# Mutations at the interface of a nanobody and an acyl carrier protein

The target was an acyl carrier protein from Steroidobacteraceae.

Target sequence: MNTPTIEQQILNAFLQVAPDVDPAKLKPEIPFRDQFDFDSMDTLNFAIGLHQQFGIDVPETQYRELASLAKTAAFVRSALQQDGKRSTGPAAT

Starting nanobody, numbered sequentially along the chain: QVQLQESGGGLVQAGGSLRLSCAASGSIDDIDSLTWYRQAPGKQREWVATMHELWGRLYASSVEGRFTLSRDNAKNTVYLQMNSLKPEDTAVYYCNLEYKGTNYWGQGTQVTVSS

Backbone model:
Amino acid sequence: MNTPTIEQQILNAFLQVAPDVDPAKLKPEIPFRDQFDFDSMDTLNFAIGLHQQFGIDVPETQYRELASLAKTAAFVRSALQQDGKRSTGPAAT
Amino acid sequence: QVQLQESGGGLVQAGGSLRLSCAASGSIDDIDSLTWYRQAPGKQREWVATMHELWGRLYASSVEGRFTLSRDNAKNTVYLQMNSLKPEDTAVYYCNLEYKGTNYWGQGTQVTVSS
């Protein structure tokens, strides 16, 4: 059984929220809302998907860290690196 | 100007393997992405897999675990290794190269998987 990369897992979680998006056209560095109609409910559902996928908590104060694929990957990596310690808000960066 | 040539398609029995190639006329070291799409008769084009410069190798859920992207920079070629093929993988497979904001397309290669 092969474990998908963090990037693949994030993409899978994103596509559950936005299934009509062509992944080849996603620009990882560009905010989702600048590429698609991606609202606050989509962000909430995406955060829930990341929790299910990675076991991490994403408090509402950190939703801006999920604004793009690239930011989400950085956030997830940081959160997994800190697993076994507390999750903290943006001020702890 | 970049030109792309797909190859490696053919007829294979279910459960078999094929390796598709997308050969570029120039260097692929500095590309934005190379993407495989497929289109079965009467269906819309479907995303299969993408090699992003920044995001790495990404796969559609329908092929994840069965298909693998790789590259050979010396040959300016990206490969799609297709294992555990199913009849529903039957399609014309196209590669698309995005380089400096411009998209280049190959002509397609037919893959047919018999049951």
């Amino acid at each position: 059984m092969n474990t998908p990369t963090i990037e693949q897992q994030i993409l899978n979680a994103f596509l559950q929220v936005a299934p009509d998006v062509d992944p080849a056209k996603l620009k990882p560095e560009i905010p989702f809302r600048d590429q698609f109609d991606f609202d606050s409910m989509d962000t909430l559902n995406f955060a829930i998907g990341l929790h299910q996928q990675f076991g991490i908590d994403v408090p509402e104060t950190q939703y801006r860290e999920l604004a793009s694929l690239a930011k989400t990957a950085a956030f997830v990596r940081s959160a997994l690196q800190q697993d076994g310690k507390r999750s903290t808000g943006p001020a702890a960066t | 100007q970049v030109q792309l040539q797909e190859s490696g398609g053919g007829l294979v029995q279910a459960g078999g393997s094929l390796r598709l190639s997308c050969a570029a006329s120039g260097s692929i070291d500095d590309i934005d992405s190379l993407t495989w799409y497929r289109q079965a008769p009467g269906k819309q084009r479907e995303w299969v897999a993408t090699m992003h410069e920044l995001w790495g190798r990404l796969y559609a859920s329908s092929v994840e675990g069965r298909f693998t992207l790789s590259r050979d920079n010396a040959k300016n070629t990206v490969y799609l290794q297709m294992n555990s093929l199913k009849p529903e993988d039957t399609a014309v497979y196209y590669c698309n190269l995005e380089y400096k904001g411009t998209n280049y397309w190959g002509q397609g290669t037919q893959v047919t998987v018999s049951s």

All structures and binding effects described here were computed rather than measured.

## CDR2 and target residues E7 to L11 and E29

The first round introduced L54R into the binder's CDR2, where leucine lay against target E29. Put simply, the mutation was predicted to make the binder stick more tightly than the starting design, and this variant became the reference, the best design so far. R54 kept the packing and added a salt bridge to E29, suggesting that a positive charge suited this acidic neighbour.

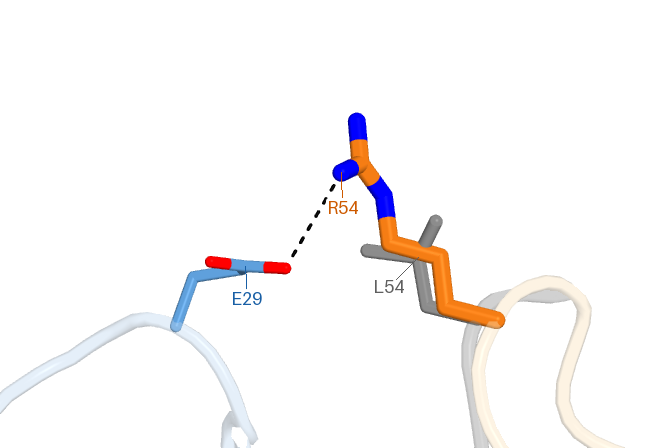
L54R beside target E29, with the old side chain in gray, the new one in orange and target residues in blue. These views use one predicted model apiece and draw its polar contacts as dashes; the discussion ignores those that don't recur across predictions.

Round two combined L58T+Y59L in CDR2. L58 had rested against target E7 and L11, while the backbone of Y59 hydrogen-bonded to target Q8. The modelled complex was far weaker than the reference, with no reliable binding arrangement. The small, polar threonine may have covered L11 poorly, although the two mutations could not be separated.

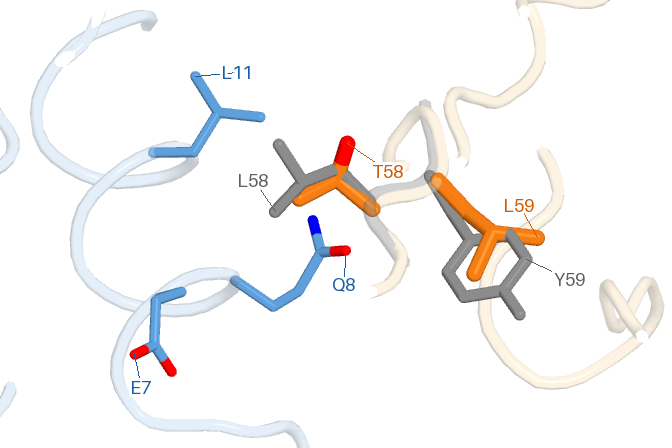
L58T+Y59L overlaid on the reference pose, with target E7, Q8 and L11.

Round three changed the same leucine alone, through L58I. This was predicted to strongly disfavor complex formation, and the binder's placement became uncertain. Isoleucine matches leucine in size and hydrophobicity but branches closer to the backbone, so shape probably mattered here.

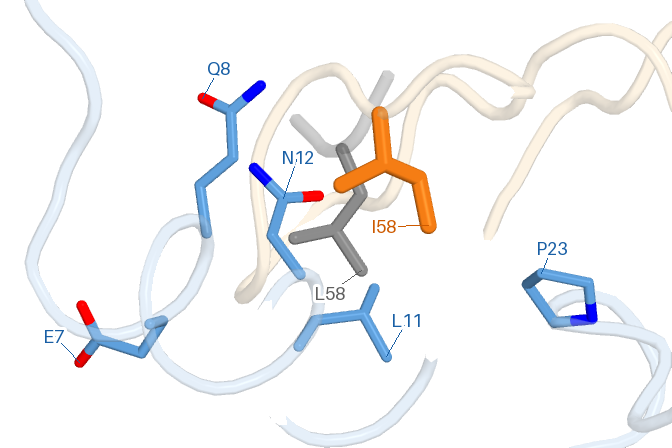
L58I with target E7, Q8, L11, N12 and P23.

Round four placed a shorter hydrophobic residue opposite target E7 and L11 with L58V. Against the reference, the variant was expected to bind far more weakly, again without a dependable pose. Valine branches like isoleucine and may also have lacked the reach to meet the target helix.

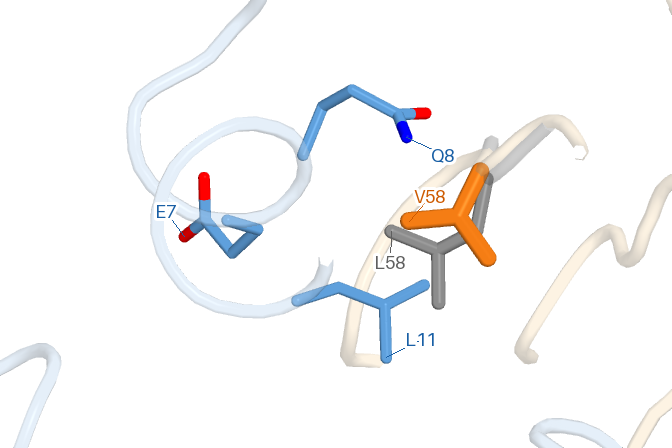
L58V overlaid on the reference pose, with target E7, Q8 and L11.

## Contacts with target K27 and A24

Round five made E98R in CDR3, replacing a glutamate that formed a salt bridge with target K27. Predicted affinity worsened sharply, and no trustworthy complex emerged. The likely cause was charge reversal, which exchanged attraction to the lysine for repulsion.

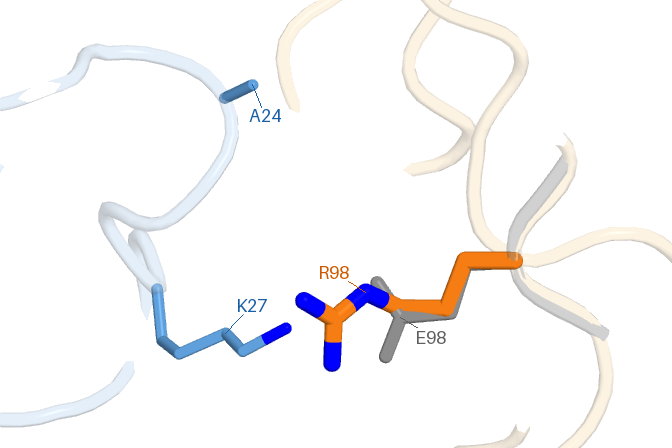
E98R overlaid on the reference pose, with target A24 and K27.

Round six tested T50S at a CDR2 threonine that only grazed target A24. In the model, the mutation made the binder stick much less tightly and left its position unresolved. So slight a contact did not explain so large a loss, though the missing methyl group may have supported the binder's own structure.

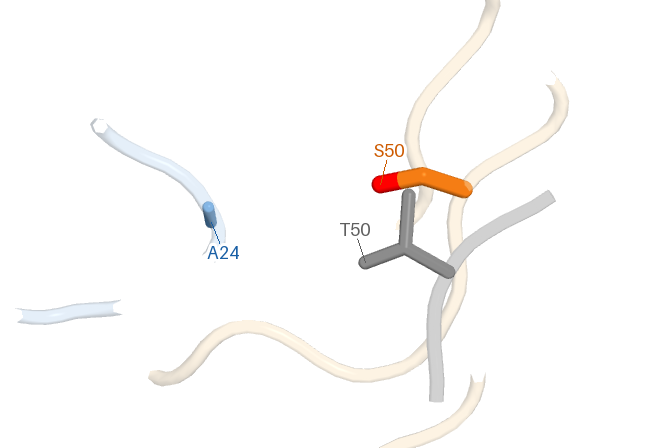
T50S beside target A24.

## Binder positions 55 to 59

Round seven paired L58G+Y59R, altering the leucine against target E7 and L11 and the tyrosine whose backbone bonded to target Q8. The complex was predicted to hold together far less tightly than the reference and could not be modelled reliably. Glycine offers no side chain for packing, a plausible cause, although the arginine may have contributed.

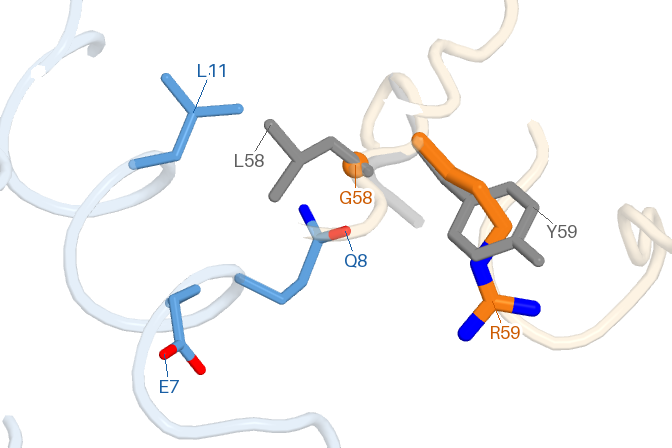
L58G+Y59R overlaid on the reference pose, with target E7, Q8 and L11.

Round eight combined W55Y+L58E. In the reference, W55 of CDR2 lay among target E7, I10, P28 and L69, and L58 met E7 and L11. The pair was expected to strongly disfavor complex formation, and no convincing pose was found. A glutamate at 58 would have faced both an acid and a hydrocarbon side chain, so the loss said little about tyrosine at 55.

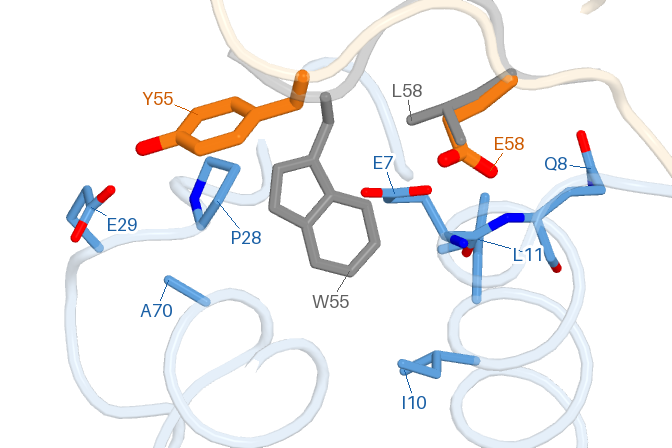
W55Y+L58E overlaid on the reference pose, with target residues including E7, I10, L11 and P28.

Round nine used L58A to trim the side chain facing target E7 and L11 to a methyl group. Compared with the reference, computed binding was far weaker. The binder adopted a different pose, with A58 against target A70 and K71, which suggested that leucine had helped fix the original orientation.

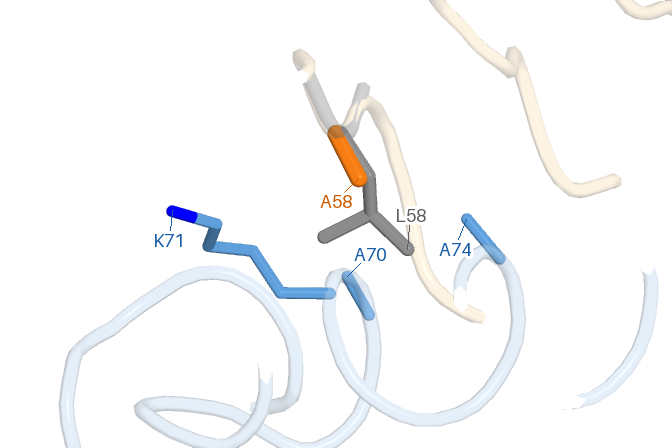
L58A with the earlier binder laid onto the variant's pose, beside target A70, K71 and A74.

Round ten introduced W55F+R57P in CDR2. W55 had contacted target E7, I10, P28 and L69, whereas R57 only brushed target Q8. Predicted affinity improved, and this variant, which retained R54, became the reference. F55 kept E7, P28 and L69, lost I10 and gained A70 and A73, while P57 remained marginal to Q8. The smaller ring may have fitted this largely nonpolar patch better, or proline may have stiffened the loop; neither mutation was tested alone.

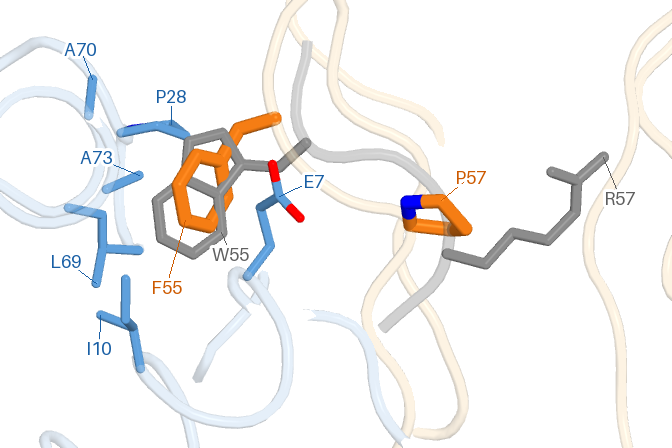
W55F+R57P with target E7, I10, P28, L69, A70 and A73.

## Target residues A24 to E29 and the adjoining patch

Round eleven made H52I at a CDR2 histidine that leaned on target P28. The binder was predicted to stick about as well as before, and the reference was kept. I52 also lay against P28, so this contact apparently did not require a ring.

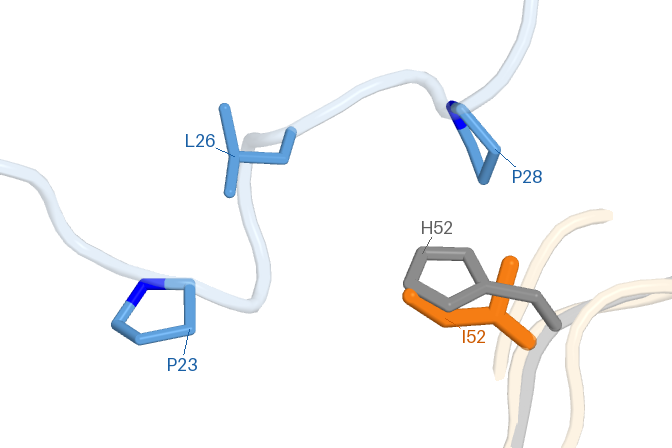
H52I with target P23, L26 and P28.

Round twelve combined H52L+F55R, changing the histidine beside target P28 and the phenylalanine among target E7, P28, L69, A70 and A73. The modelled complex was far weaker than the reference and had no settled geometry. Since position 52 had tolerated isoleucine, a charge in the mostly nonpolar site of F55 was the likelier, though unproven, cause.

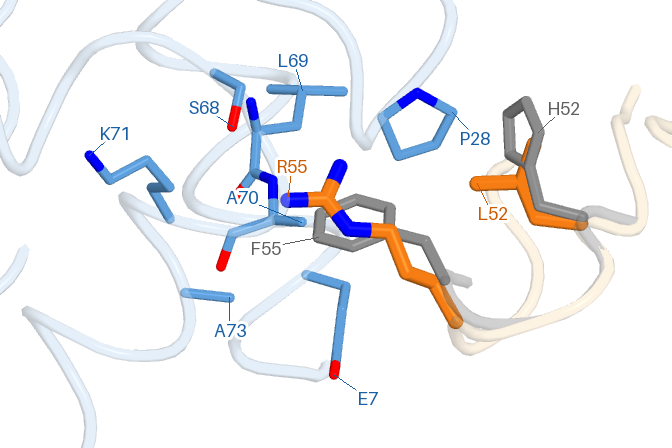
H52L+F55R overlaid on the reference pose, with target residues including E7, P28, L69, A70 and A73.

Round thirteen tested T35R+F55G. T35 of CDR1 had rested on target A24, and F55 on the patch around target P28 and L69. The mutations were predicted to strongly disfavor complex formation, leaving the pose undetermined. Removing the ring presumably emptied that patch, and arginine may have crowded A24; either could have sufficed.

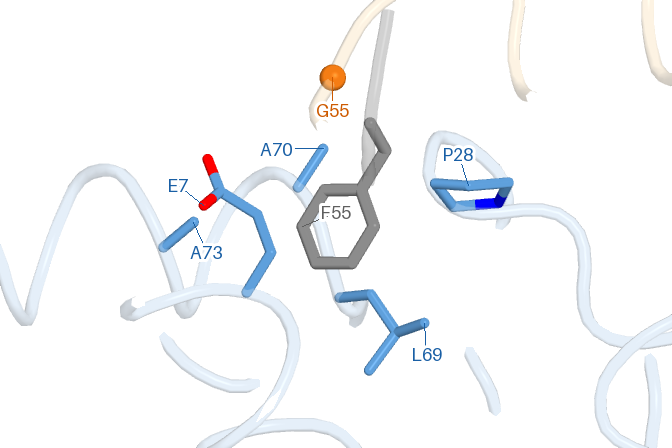
F55G from T35R+F55G, overlaid on the reference pose, with target E7, P28, L69, A70 and A73.

Round fourteen introduced S33Y in CDR1, where serine made only glancing contact with target A24. Relative to the reference, the variant was expected to bind more weakly. Yet Y33 hydrogen-bonded to the A24 backbone and lay against target K27, so the new contacts did not account for the outcome.

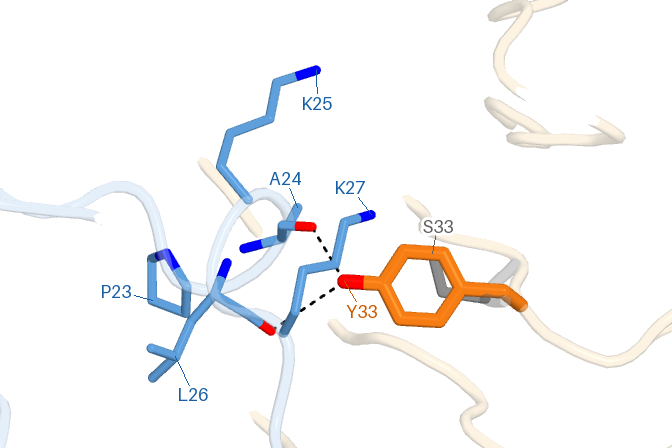
S33Y with target P23, A24, K25, L26 and K27.

Round fifteen paired R54Y+F55W, replacing the arginine bridged to target E29 and the phenylalanine among target E7, P28, L69, A70 and A73. Computed affinity worsened. Y54 scarcely reached E29, and W55 kept the ring's contacts except A70. Both the lost salt bridge and the larger ring may have contributed, in line with rounds one and ten.

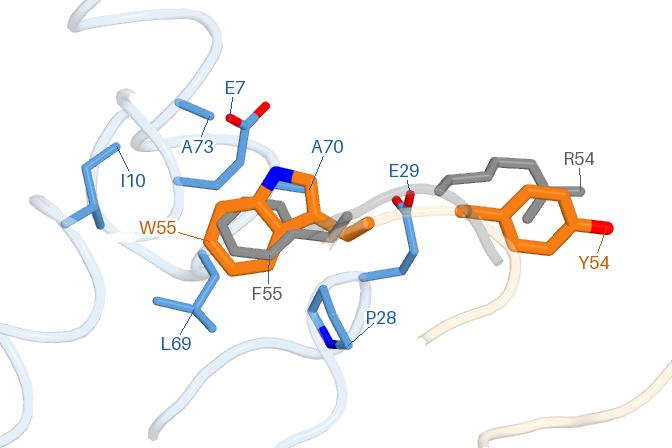
R54Y+F55W with target E7, I10, P28, E29, L69, A70 and A73.

Round sixteen returned to the histidine against target P28 with H52Y. This was predicted to make the binder stick more tightly, and the variant became the reference. Y52 preserved the P28 contact and added a hydrogen bond to the backbone of target L26. That bond, which the isoleucine side chain could not offer, probably explained the gain.

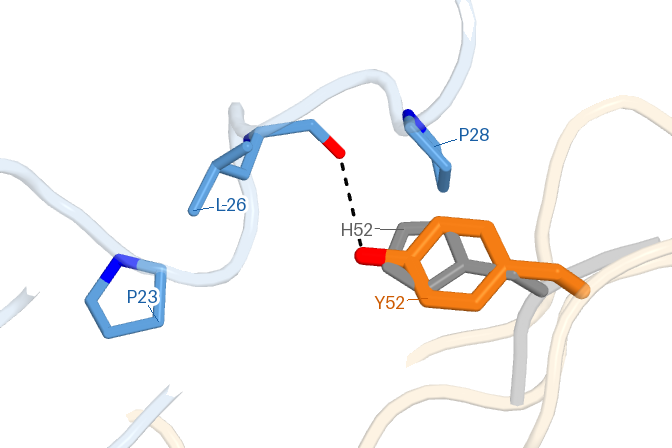
H52Y with target P23, L26 and P28.

## The interface as a whole

The best design carried H52Y+L54R+W55F+R57P. It was predicted to bind far better than the starting nanobody, although confidence in its modelled interface was only moderate.

Final sequence: QVQLQESGGGLVQAGGSLRLSCAASGSIDDIDSLTWYRQAPGKQREWVATMYERFGPLYASSVEGRFTLSRDNAKNTVYLQMNSLKPEDTAVYYCNLEYKGTNYWGQGTQVTVSS

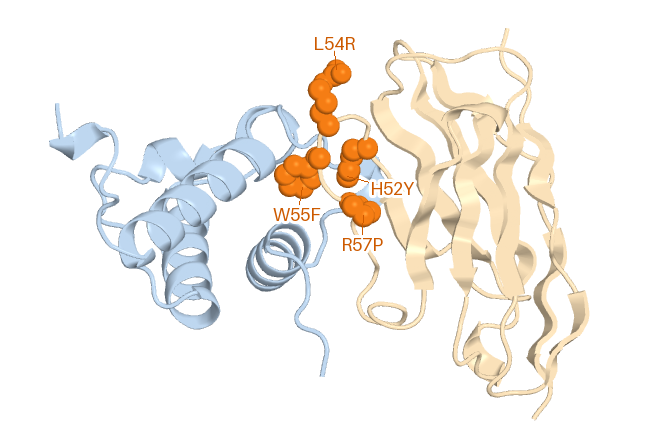
The final complex, with the target in pale blue, the binder in pale orange and side chains that differ from the start as orange spheres.

The predictions favored an interface centred on CDR2. At binder position 58 they favored leucine against target E7 and L11, since even isoleucine and valine caused large losses. At 55 they favored an aromatic ring over target P28, L69, A70 and A73, with phenylalanine, accompanied by P57, faring best. At 52 they favored tyrosine, which both covered target P28 and reached the L26 backbone.

The predictions also favored complementary charges: glutamate at 98 opposite target K27, and arginine at 54 near target E29, although the latter salt bridge was not evident in the final model. Further contacts came from the binder's Y59 at target Q8, changed only alongside L58, and from untested framework residues: Y37 at target A24, W47 at target L11, P23 and A24, and E64 at target Q8.

The predictions argued against replacing L58, reversing the charge at 98, shortening T50 to serine or enlarging S33 to tyrosine. Less directly, because the evidence came from paired mutations, they argued against arginine or glycine at 55.